User: The target is a DUF3850 domain-containing protein from Enterococcus faecalis, possibly just one domain of it, and the binder is a nanobody.

Target sequence: MAYWFEDNFEELDWELGGVLINAFNTNRSERSDFQDWLVDTTNYPIETLIRMKLFGYEVEKEPAIHELKILPEYFEAVVSGDKRFEIRKNDRNYKKGDILRLNEYQEGQYTGDVHVAEITYITDYAQQDGYVVLGIK

Starting design: QVQLQESGGGLVQAGGSLRLSCAASGSINGINTMGWYRQAPGKLRELVAAIFNEEITNYADSVKGRFTISRDNAKNTVYLQMNSLKAEDTAVYYCNAMLLKEDLHEPYWGQGTQVTVSS

Predicted complex (target, then binder):
Amino acid sequence: MAYWFEDNFEELDWELGGVLINAFNTNRSERSDFQDWLVDTTNYPIETLIRMKLFGYEVEKEPAIHELKILPEYFEAVVSGDKRFEIRKNDRNYKKGDILRLNEYQEGQYTGDVHVAEITYITDYAQQDGYVVLGIK
Amino acid sequence: QVQLQESGGGLVQAGGSLRLSCAASGSINGINTMGWYRQAPGKLRELVAAIFNEEITNYADSVKGRFTISRDNAKNTVYLQMNSLKAEDTAVYYCNAMLLKEDLHEPYWGQGTQVTVSS
């Protein structure tokens, strides 16, 4: 669906009404997949297209995975769910929804334990230059 | 290079209150996060509360609503106000300071202060 929308989005850069009228006036056997989607009101096509045009088109993307090192005492706090944040240098283009793989690391070696967490929010408010706070769950 | 001095522990009855203090000194530039961990006998050290930049706090679920962390950056001191204390709060409380590094952040720990809650 997102890929299909991307292919058709530039046609919507003109009048939405014209696109809708053309879909309804096309015989069912001759409609494109996009036109079939448009005429099915259970898809909420008018609302969906208006929201995309007003708020921007965004293709659903596979979340990025970031490998990070963490000391055992902080690792245990994250695994227990008590520590719900990570502070990191902003050198990896972190995004909300990305995945952190927190690799336990001690005395120059990985211990073999890994915790997987999802970034729930990002802020650099009142942080040292170049660092962000990553909320995690 | 960073020294952490804890104070304020002791014996208190259940339902009572204590206030812990931790003063940081030495090479304190780059300290971003201060907080409190605790360790009861036979248990792993667990996070109690953390504070970044005076404003952003994180509490363990077991202490939410009862404990309040605050920080005085002018004194490089973090406080833990502990109210409505329960027997399960009995532990050695350790001050923690986290010095930001590029890869692994560098932890500093205080010596610990005993908190004992009796019924």
């Amino acid at each position: 669906m997102a890929y299909w929308f991307e292919d058709n989005f530039e046609e919507l850069d003109w009048e939405l009404g014209g696109v809708l009228i053309n879909a309804f006036n096309t015989n069912r056997s001759e409609r494109s997949d996009f036109q079939d989607w448009l005429v099915d009101t259970t898809n909420y096509p008018i609302e969906t297209l208006i929201r995309m045009k007003l708020f921007g088109y965004e293709v659903e993307k596979e979340p990025a995975i970031h490998e990070l090192k963490i000391l055992p005492e902080y690792f245990e706090a994250v695994v227990s769910g008590d520590k719900r944040f990570e502070i990191r240098k902003n050198d990896r283009n972190y995004k909300k929804g990305d995945i952190l793989r927190l690799n336990e690391y001690q005395e120059g070696q990985y211990t073999g334990d890994v915790h997987v967490a999802e970034i729930t929010y990002i802020t650099d408010y009142a942080q040292q230059d170049g660092y962000v706070v990553l909320g995690i769950k | 290079q960073v020294q952490l001095q804890e104070s304020g522990g002791g014996l208190v009855q259940a339902g009572g209150s204590l206030r812990l203090s931790c003063a940081a000194s030495g090479s304190i530039n780059g300290i971003n996060t201060m907080g409190w961990y605790r360790q009861a006998p036979g248990k792993l050290r667990e996070l109690v509360a953390a504070i970044f930049n005076e404003e952003i706090t994180n509490y363990a679920d077991s202490v939410k609503g009862r404990f309040t962390i605050s920080r005085d950056n002018a004194k490089n001191t973090v406080y833990l106000q502990m109210n409505s204390l329960k027997a399960e709060d009995t532990a050695v409380y350790y001050c923690n300071a986290m010095l930001l590094k590029e890869d692994l952040h560098e932890p500093y720990w205080g010596q610990g202060t005993q908190v004992t809650v009796s019924s």

How does the binder sit?

Model: All structures and binding effects here are computed predictions, not laboratory measurements. Numbering runs sequentially along each chain, without an antibody scheme.

The binder's CDR3 loop lies across the target's Lys69, Leu71, Tyr74 and Ile87 and reaches Lys89. CDR2 covers the target's strand residues Phe85 and Ile87 and extends to Tyr125, while CDR1 meets Gln127 and Gln128. Framework residues lean on the target's helix around Tyr74 and its loop around Asp82.

User: Binder Met98, in CDR3, rests against the target's Tyr74. Is binding better after M98E, or not?

Model: Better, the prediction says, so this becomes the working design. Glu98 still touches Tyr74 and gains no clear partner, so the contacts alone don't explain the gain. Its negative charge may suit the target's nearby Lys83.

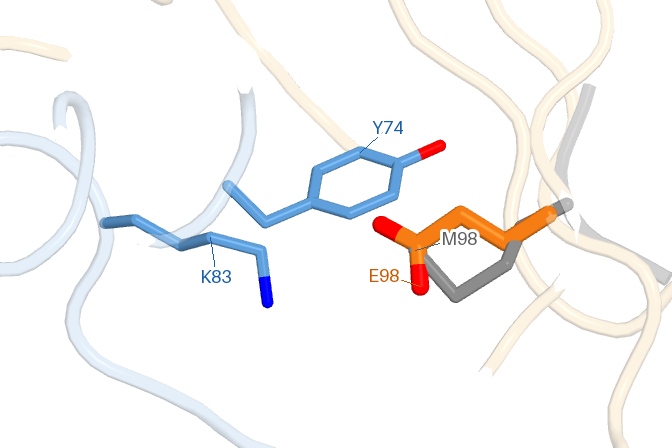
M98E near the target's Tyr74 and Lys83, with the old side chain gray, the new one orange and target residues blue. Only one of the repeated predictions is pictured each time, with dashes for its possible hydrogen bonds; a bond that most other predictions lack is treated as absent in the text.

User: How would binding shift if that Glu98, beside target Tyr74, took the change E98A?

Model: It would likely weaken, so Glu98 stays. The variant has no reliable placement on the target. Alanine gives up both reach and charge, and either could matter.

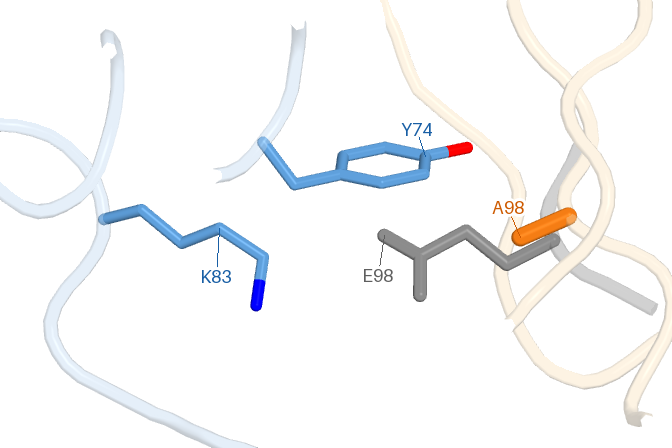
E98A with the target's Tyr74 and Lys83.

User: In CDR2, binder Glu55 lies against the target's Tyr125 and hydrogen-bonds to it. Does E55R weaken the interaction?

Model: No, the predicted interaction is essentially unaffected, and the working design keeps Glu55. Arginine makes the same kinds of contact with Tyr125, which suggests that a long polar side chain serves here with either charge.

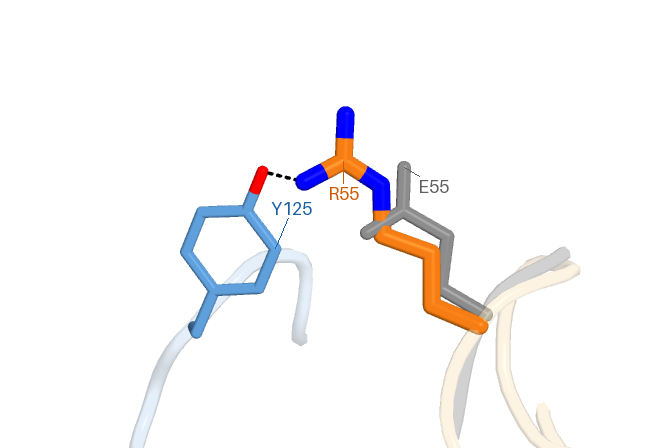
E55R with the target's Tyr125.

User: Binder Asp103, in CDR3, nestles against target Lys69 in a salt bridge, and its backbone hydrogen-bonds to target Arg88. Is binding better after D103F?

Model: No, it's predicted to be far worse, with no dependable pose. Phenylalanine cannot pair with lysine's charge, and it probably forces a bulky, greasy ring into a polar spot.

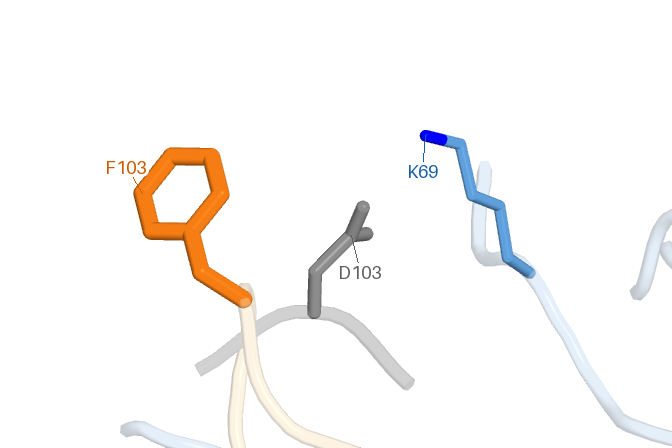
D103F, laid onto the earlier design's pose, with the target's Lys69.

User: How would binding shift if the same Asp103, paired with target Lys69, took on D103Q?

Model: It would likely weaken, though less than with phenylalanine, and the pose is again uncertain. Glutamine is polar but neutral, so the two results point to the negative charge as important. Asp103 stays.

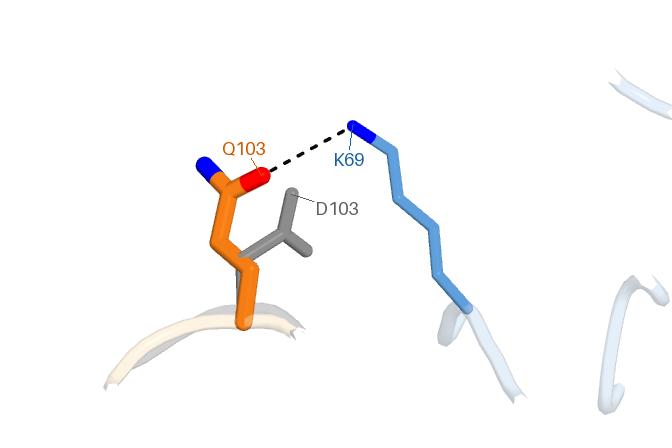
D103Q with the target's Lys69.

User: Next door, binder Leu104 sits among the target's Lys69, Ile70, Leu71 and Tyr105. Does L104D weaken the interaction?

Model: Yes, it weakens in the prediction, which settles on no trustworthy arrangement. Despite the lysine, this patch offers mostly nonpolar surface, and covering it with a carboxylate probably costs too much in lost contact with water. Leu104 stays.

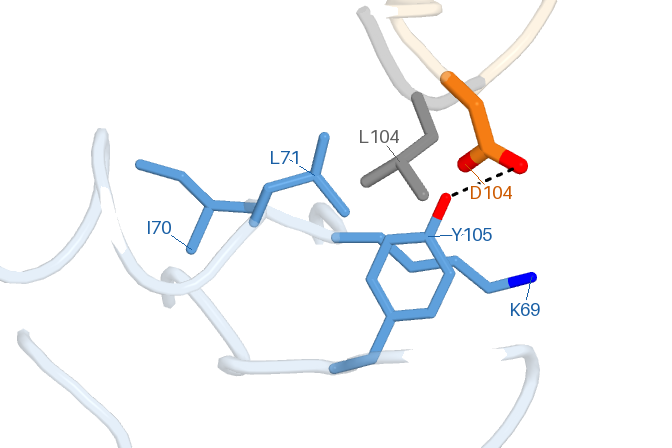
L104D with the target's Lys69, Ile70, Leu71 and Tyr105.

User: Back at binder Glu98, against target Tyr74, is binding better after E98R?

Model: No, it's computed to be far worse, and the binder can't be placed with confidence. Arginine is larger and positive, so crowding or repulsion from the target's Lys83 could be responsible.

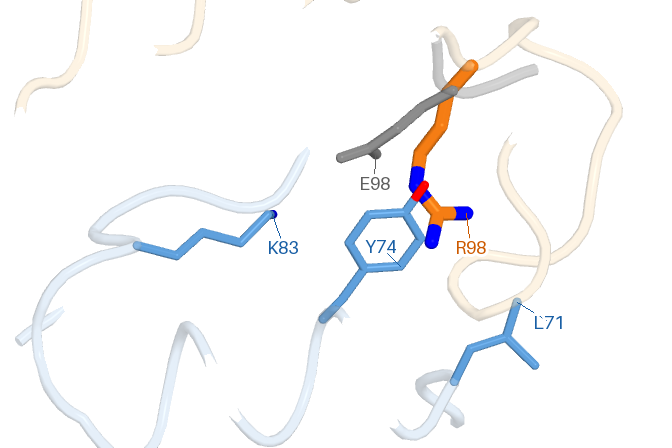
E98R, laid onto the earlier design's pose, with the target's Leu71, Tyr74 and Lys83.

User: How would binding shift with E98Y, which puts a ring at that Tyr74 contact?

Model: It would likely weaken sharply, again without a credible pose. Tyrosine does much worse than the small, equally neutral alanine, which suggests limited room. Glu98, apparently a good match in both size and charge, stays.

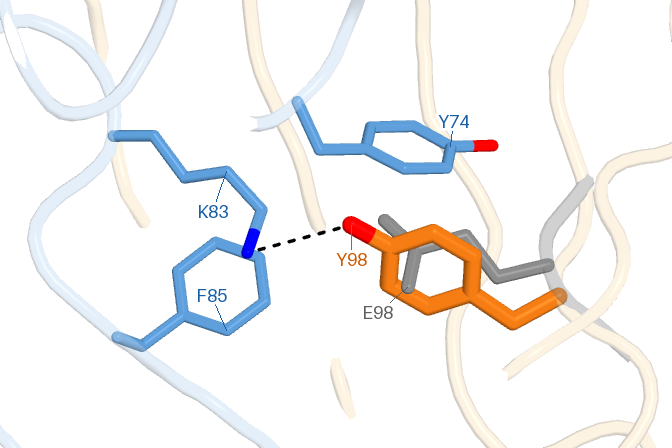
E98Y with the target's Tyr74, Lys83 and Phe85.

User: Binder His105, in CDR3, hydrogen-bonds to the backbone of target Ile87. Does H105N weaken the interaction?

Model: No, the modelled interaction tightens, and Asn105 joins Glu98 in the working design. Asparagine keeps the bond to Ile87, and the backbone of binder Lys101 gains a hydrogen bond to target Tyr131. The smaller side chain may let the loop settle more closely.

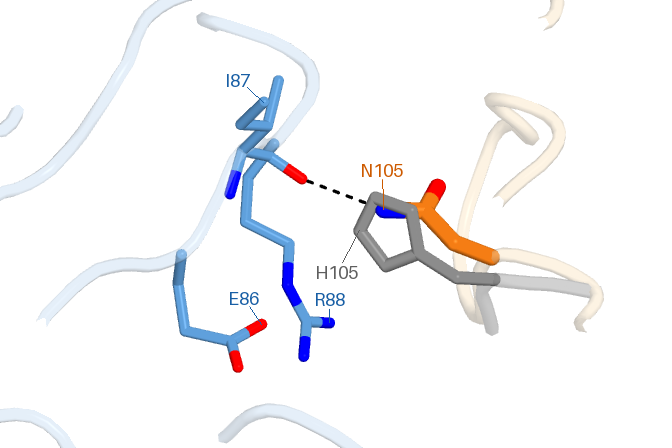
H105N with the target's Glu86, Ile87 and Arg88.

User: In CDR1, binder Asn32 hydrogen-bonds to the target's Gln127. Is binding better after N32D?

Model: No, it's predicted to be worse, so Asn32 stays. The binder adopts a different pose, with Asp32 forming a salt bridge to target Arg88. The new charge pair apparently doesn't make up for leaving the earlier arrangement.

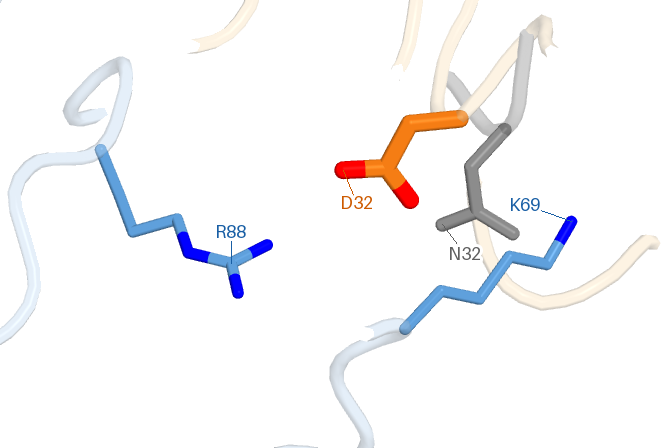
N32D, with the old binder laid onto the new pose, beside the target's Lys69 and Arg88.

User: Binder Glu102, in CDR3, lies along target Lys89 in a salt bridge, but is also near the like-charged target Asp91. How would binding shift with E102R?

Model: It would likely weaken a great deal, and no convincing pose emerges. Arginine presumably turns attraction to Lys89 into repulsion, outweighing any benefit from Asp91. Glu102 stays.

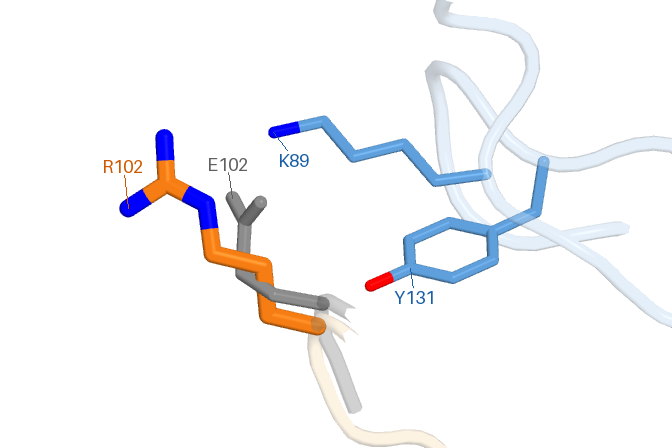
E102R with the target's Lys89 and Tyr131.

User: Binder Phe52, in CDR2, presses against the target's Phe85 and Ile87. Does F52P weaken the interaction?

Model: No, it's predicted to tighten greatly, and Pro52 enters the working design. Proline keeps those contacts, reaches target Val133 and makes a backbone hydrogen bond to target Gln127. Elsewhere, binder Thr33 meets target Ile87, binder Ile56 meets target Tyr121, and binder Glu98 forms a salt bridge with target Lys83. A compact, rigid, nonpolar ring probably lets CDR2 sit closer to the strands, helping its neighbours engage.

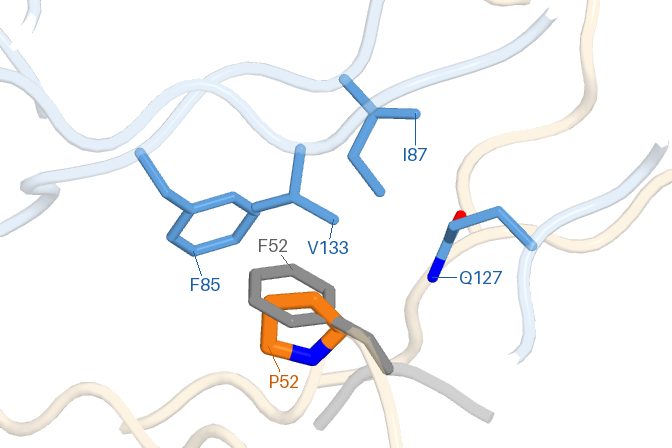
F52P with the target's Phe85, Ile87, Gln127 and Val133.

User: Also in CDR2, binder Asn58 touches target Phe85 and hydrogen-bonds to the backbones of target Asp82 and Arg84. Is binding better after N58D?

Model: No, it's worse in the prediction, so Asn58 stays. Aspartate still touches Phe85, keeps the bond to Arg84's backbone and adds a salt bridge with that arginine, but loses the bond to Asp82. Asparagine's amide can donate a hydrogen bond to a backbone carbonyl and a carboxylate cannot, which probably matters more than the new charge pair.

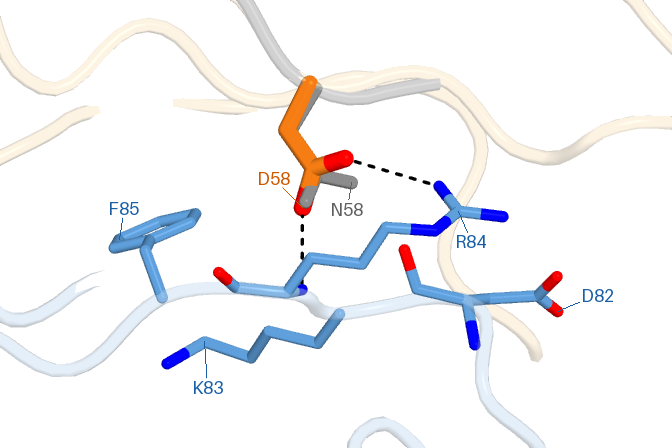
N58D with the target's Asp82, Lys83, Arg84 and Phe85.

User: Binder Leu100, in CDR3, contacts the target's Ile87 and Tyr131. How would binding shift with L100F?

Model: It would probably not shift, and Leu100 stays. Phenylalanine keeps Tyr131 but trades Ile87 for the target's Arg88 and Lys89. Binder Asn105 gains contacts with target Tyr74 and Glu86, while binder Glu55 loses its hydrogen bond to target Tyr125. The gains and losses seem to cancel.

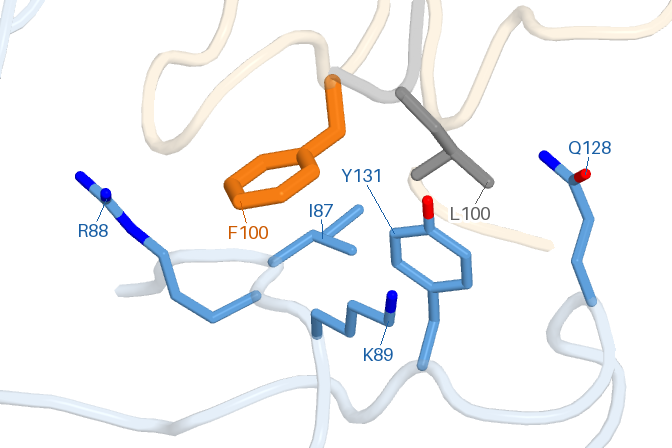
L100F with the target's Ile87, Arg88, Lys89 and Tyr131.

User: Binder Pro52 sits against the target's Phe85, Ile87 and Val133, its backbone bonded to Gln127. Does P52D weaken the interaction?

Model: Yes, severely by prediction, leaving the pose unresolved. Aspartate is also small, so small size alone seems insufficient. It brings charge to a hydrophobic patch and gives up proline's rigidity. Pro52 stays.

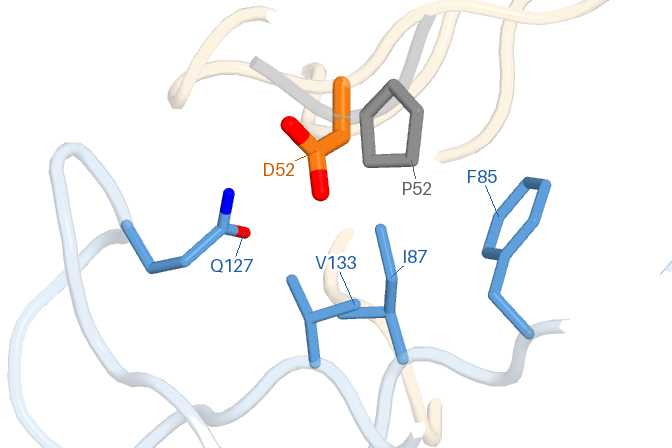
P52D, laid onto the earlier design's pose, with the target's Phe85, Ile87, Gln127 and Val133.

User: Returning to binder Leu104, among target Lys69, Ile70, Leu71 and Tyr105, is binding better after L104I?

Model: Not better; it's predicted to be about the same, so Leu104 stays. Isoleucine touches the same residues, though binder Thr33 loses target Ile87 and binder Glu98 comes near the like-charged target Glu86. Set beside the aspartate result, this suggests nonpolar character matters more than exact branching.

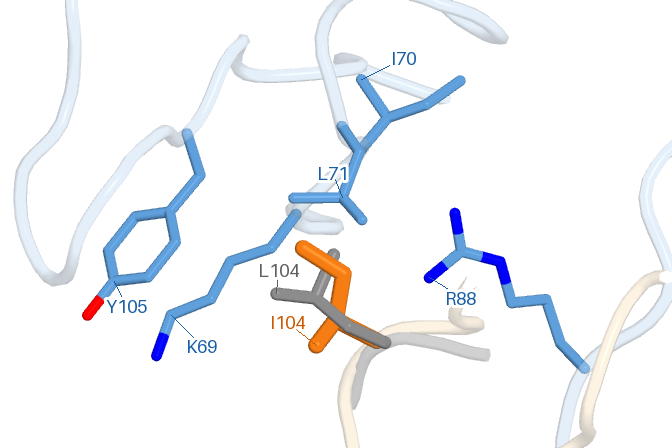
L104I with the target's Lys69, Ile70, Leu71 and Tyr105.

User: Binder Asn29, in CDR1, has no consistent contact with the target. How would binding shift with N29D?

Model: It would probably not shift, and Asn29 stays. Aspartate finds no lasting partner either, which may explain the indifference. The salt bridge between binder Glu98 and target Lys83 drops out, so that pairing may not be essential.

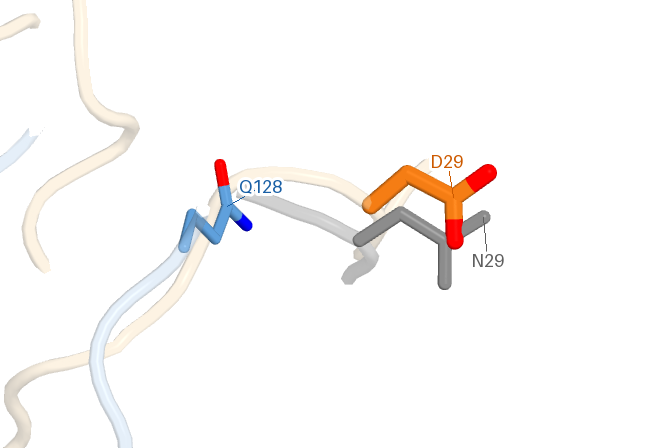
N29D with the target's Gln128.

User: Which design comes out best overall?

Model: The one carrying F52P+M98E+H105N. It is predicted to bind far better than the start, with a confidently modelled interface, and F52P makes the largest step.

Final design: QVQLQESGGGLVQAGGSLRLSCAASGSINGINTMGWYRQAPGKLRELVAAIPNEEITNYADSVKGRFTISRDNAKNTVYLQMNSLKAEDTAVYYCNAELLKEDLNEPYWGQGTQVTVSS

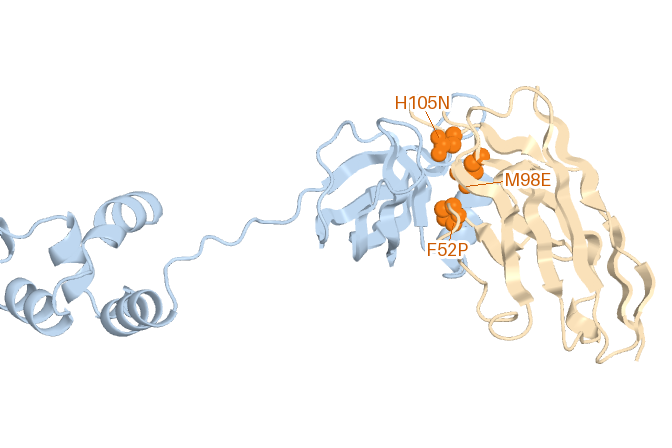
The whole final complex, with the target pale blue, the binder pale orange and the side chains that differ from the start as orange spheres.

User: So what does this target want from a binder?

Model: The predictions favor nonpolar side chains on its hydrophobic patches: compact proline at binder position 52 against target Phe85, Ile87 and Val133, and leucine or isoleucine at 104 against target Leu71 and Tyr105. At 100, leucine and phenylalanine serve about equally.

Near the target's lysines they favor acids in CDR3: Glu98 by Tyr74 and Lys83, and Asp103 at Lys69. Glu102 is also preferred to arginine, although its contact with Lys89 doesn't persist in the final complex. For hydrogen bonds to the target's backbone, they favor asparagine at binder positions 58 and 105. Positions 29 and 55 tolerate the changes tried.

They argue against aspartate at 52 or 104, arginine at 98 or 102, aromatic rings at 98 or 103, and dropping the charge at either of those two. They also argue against aspartate at 32 or 58, where a new salt bridge comes with a changed pose or a lost hydrogen bond and weaker predicted binding.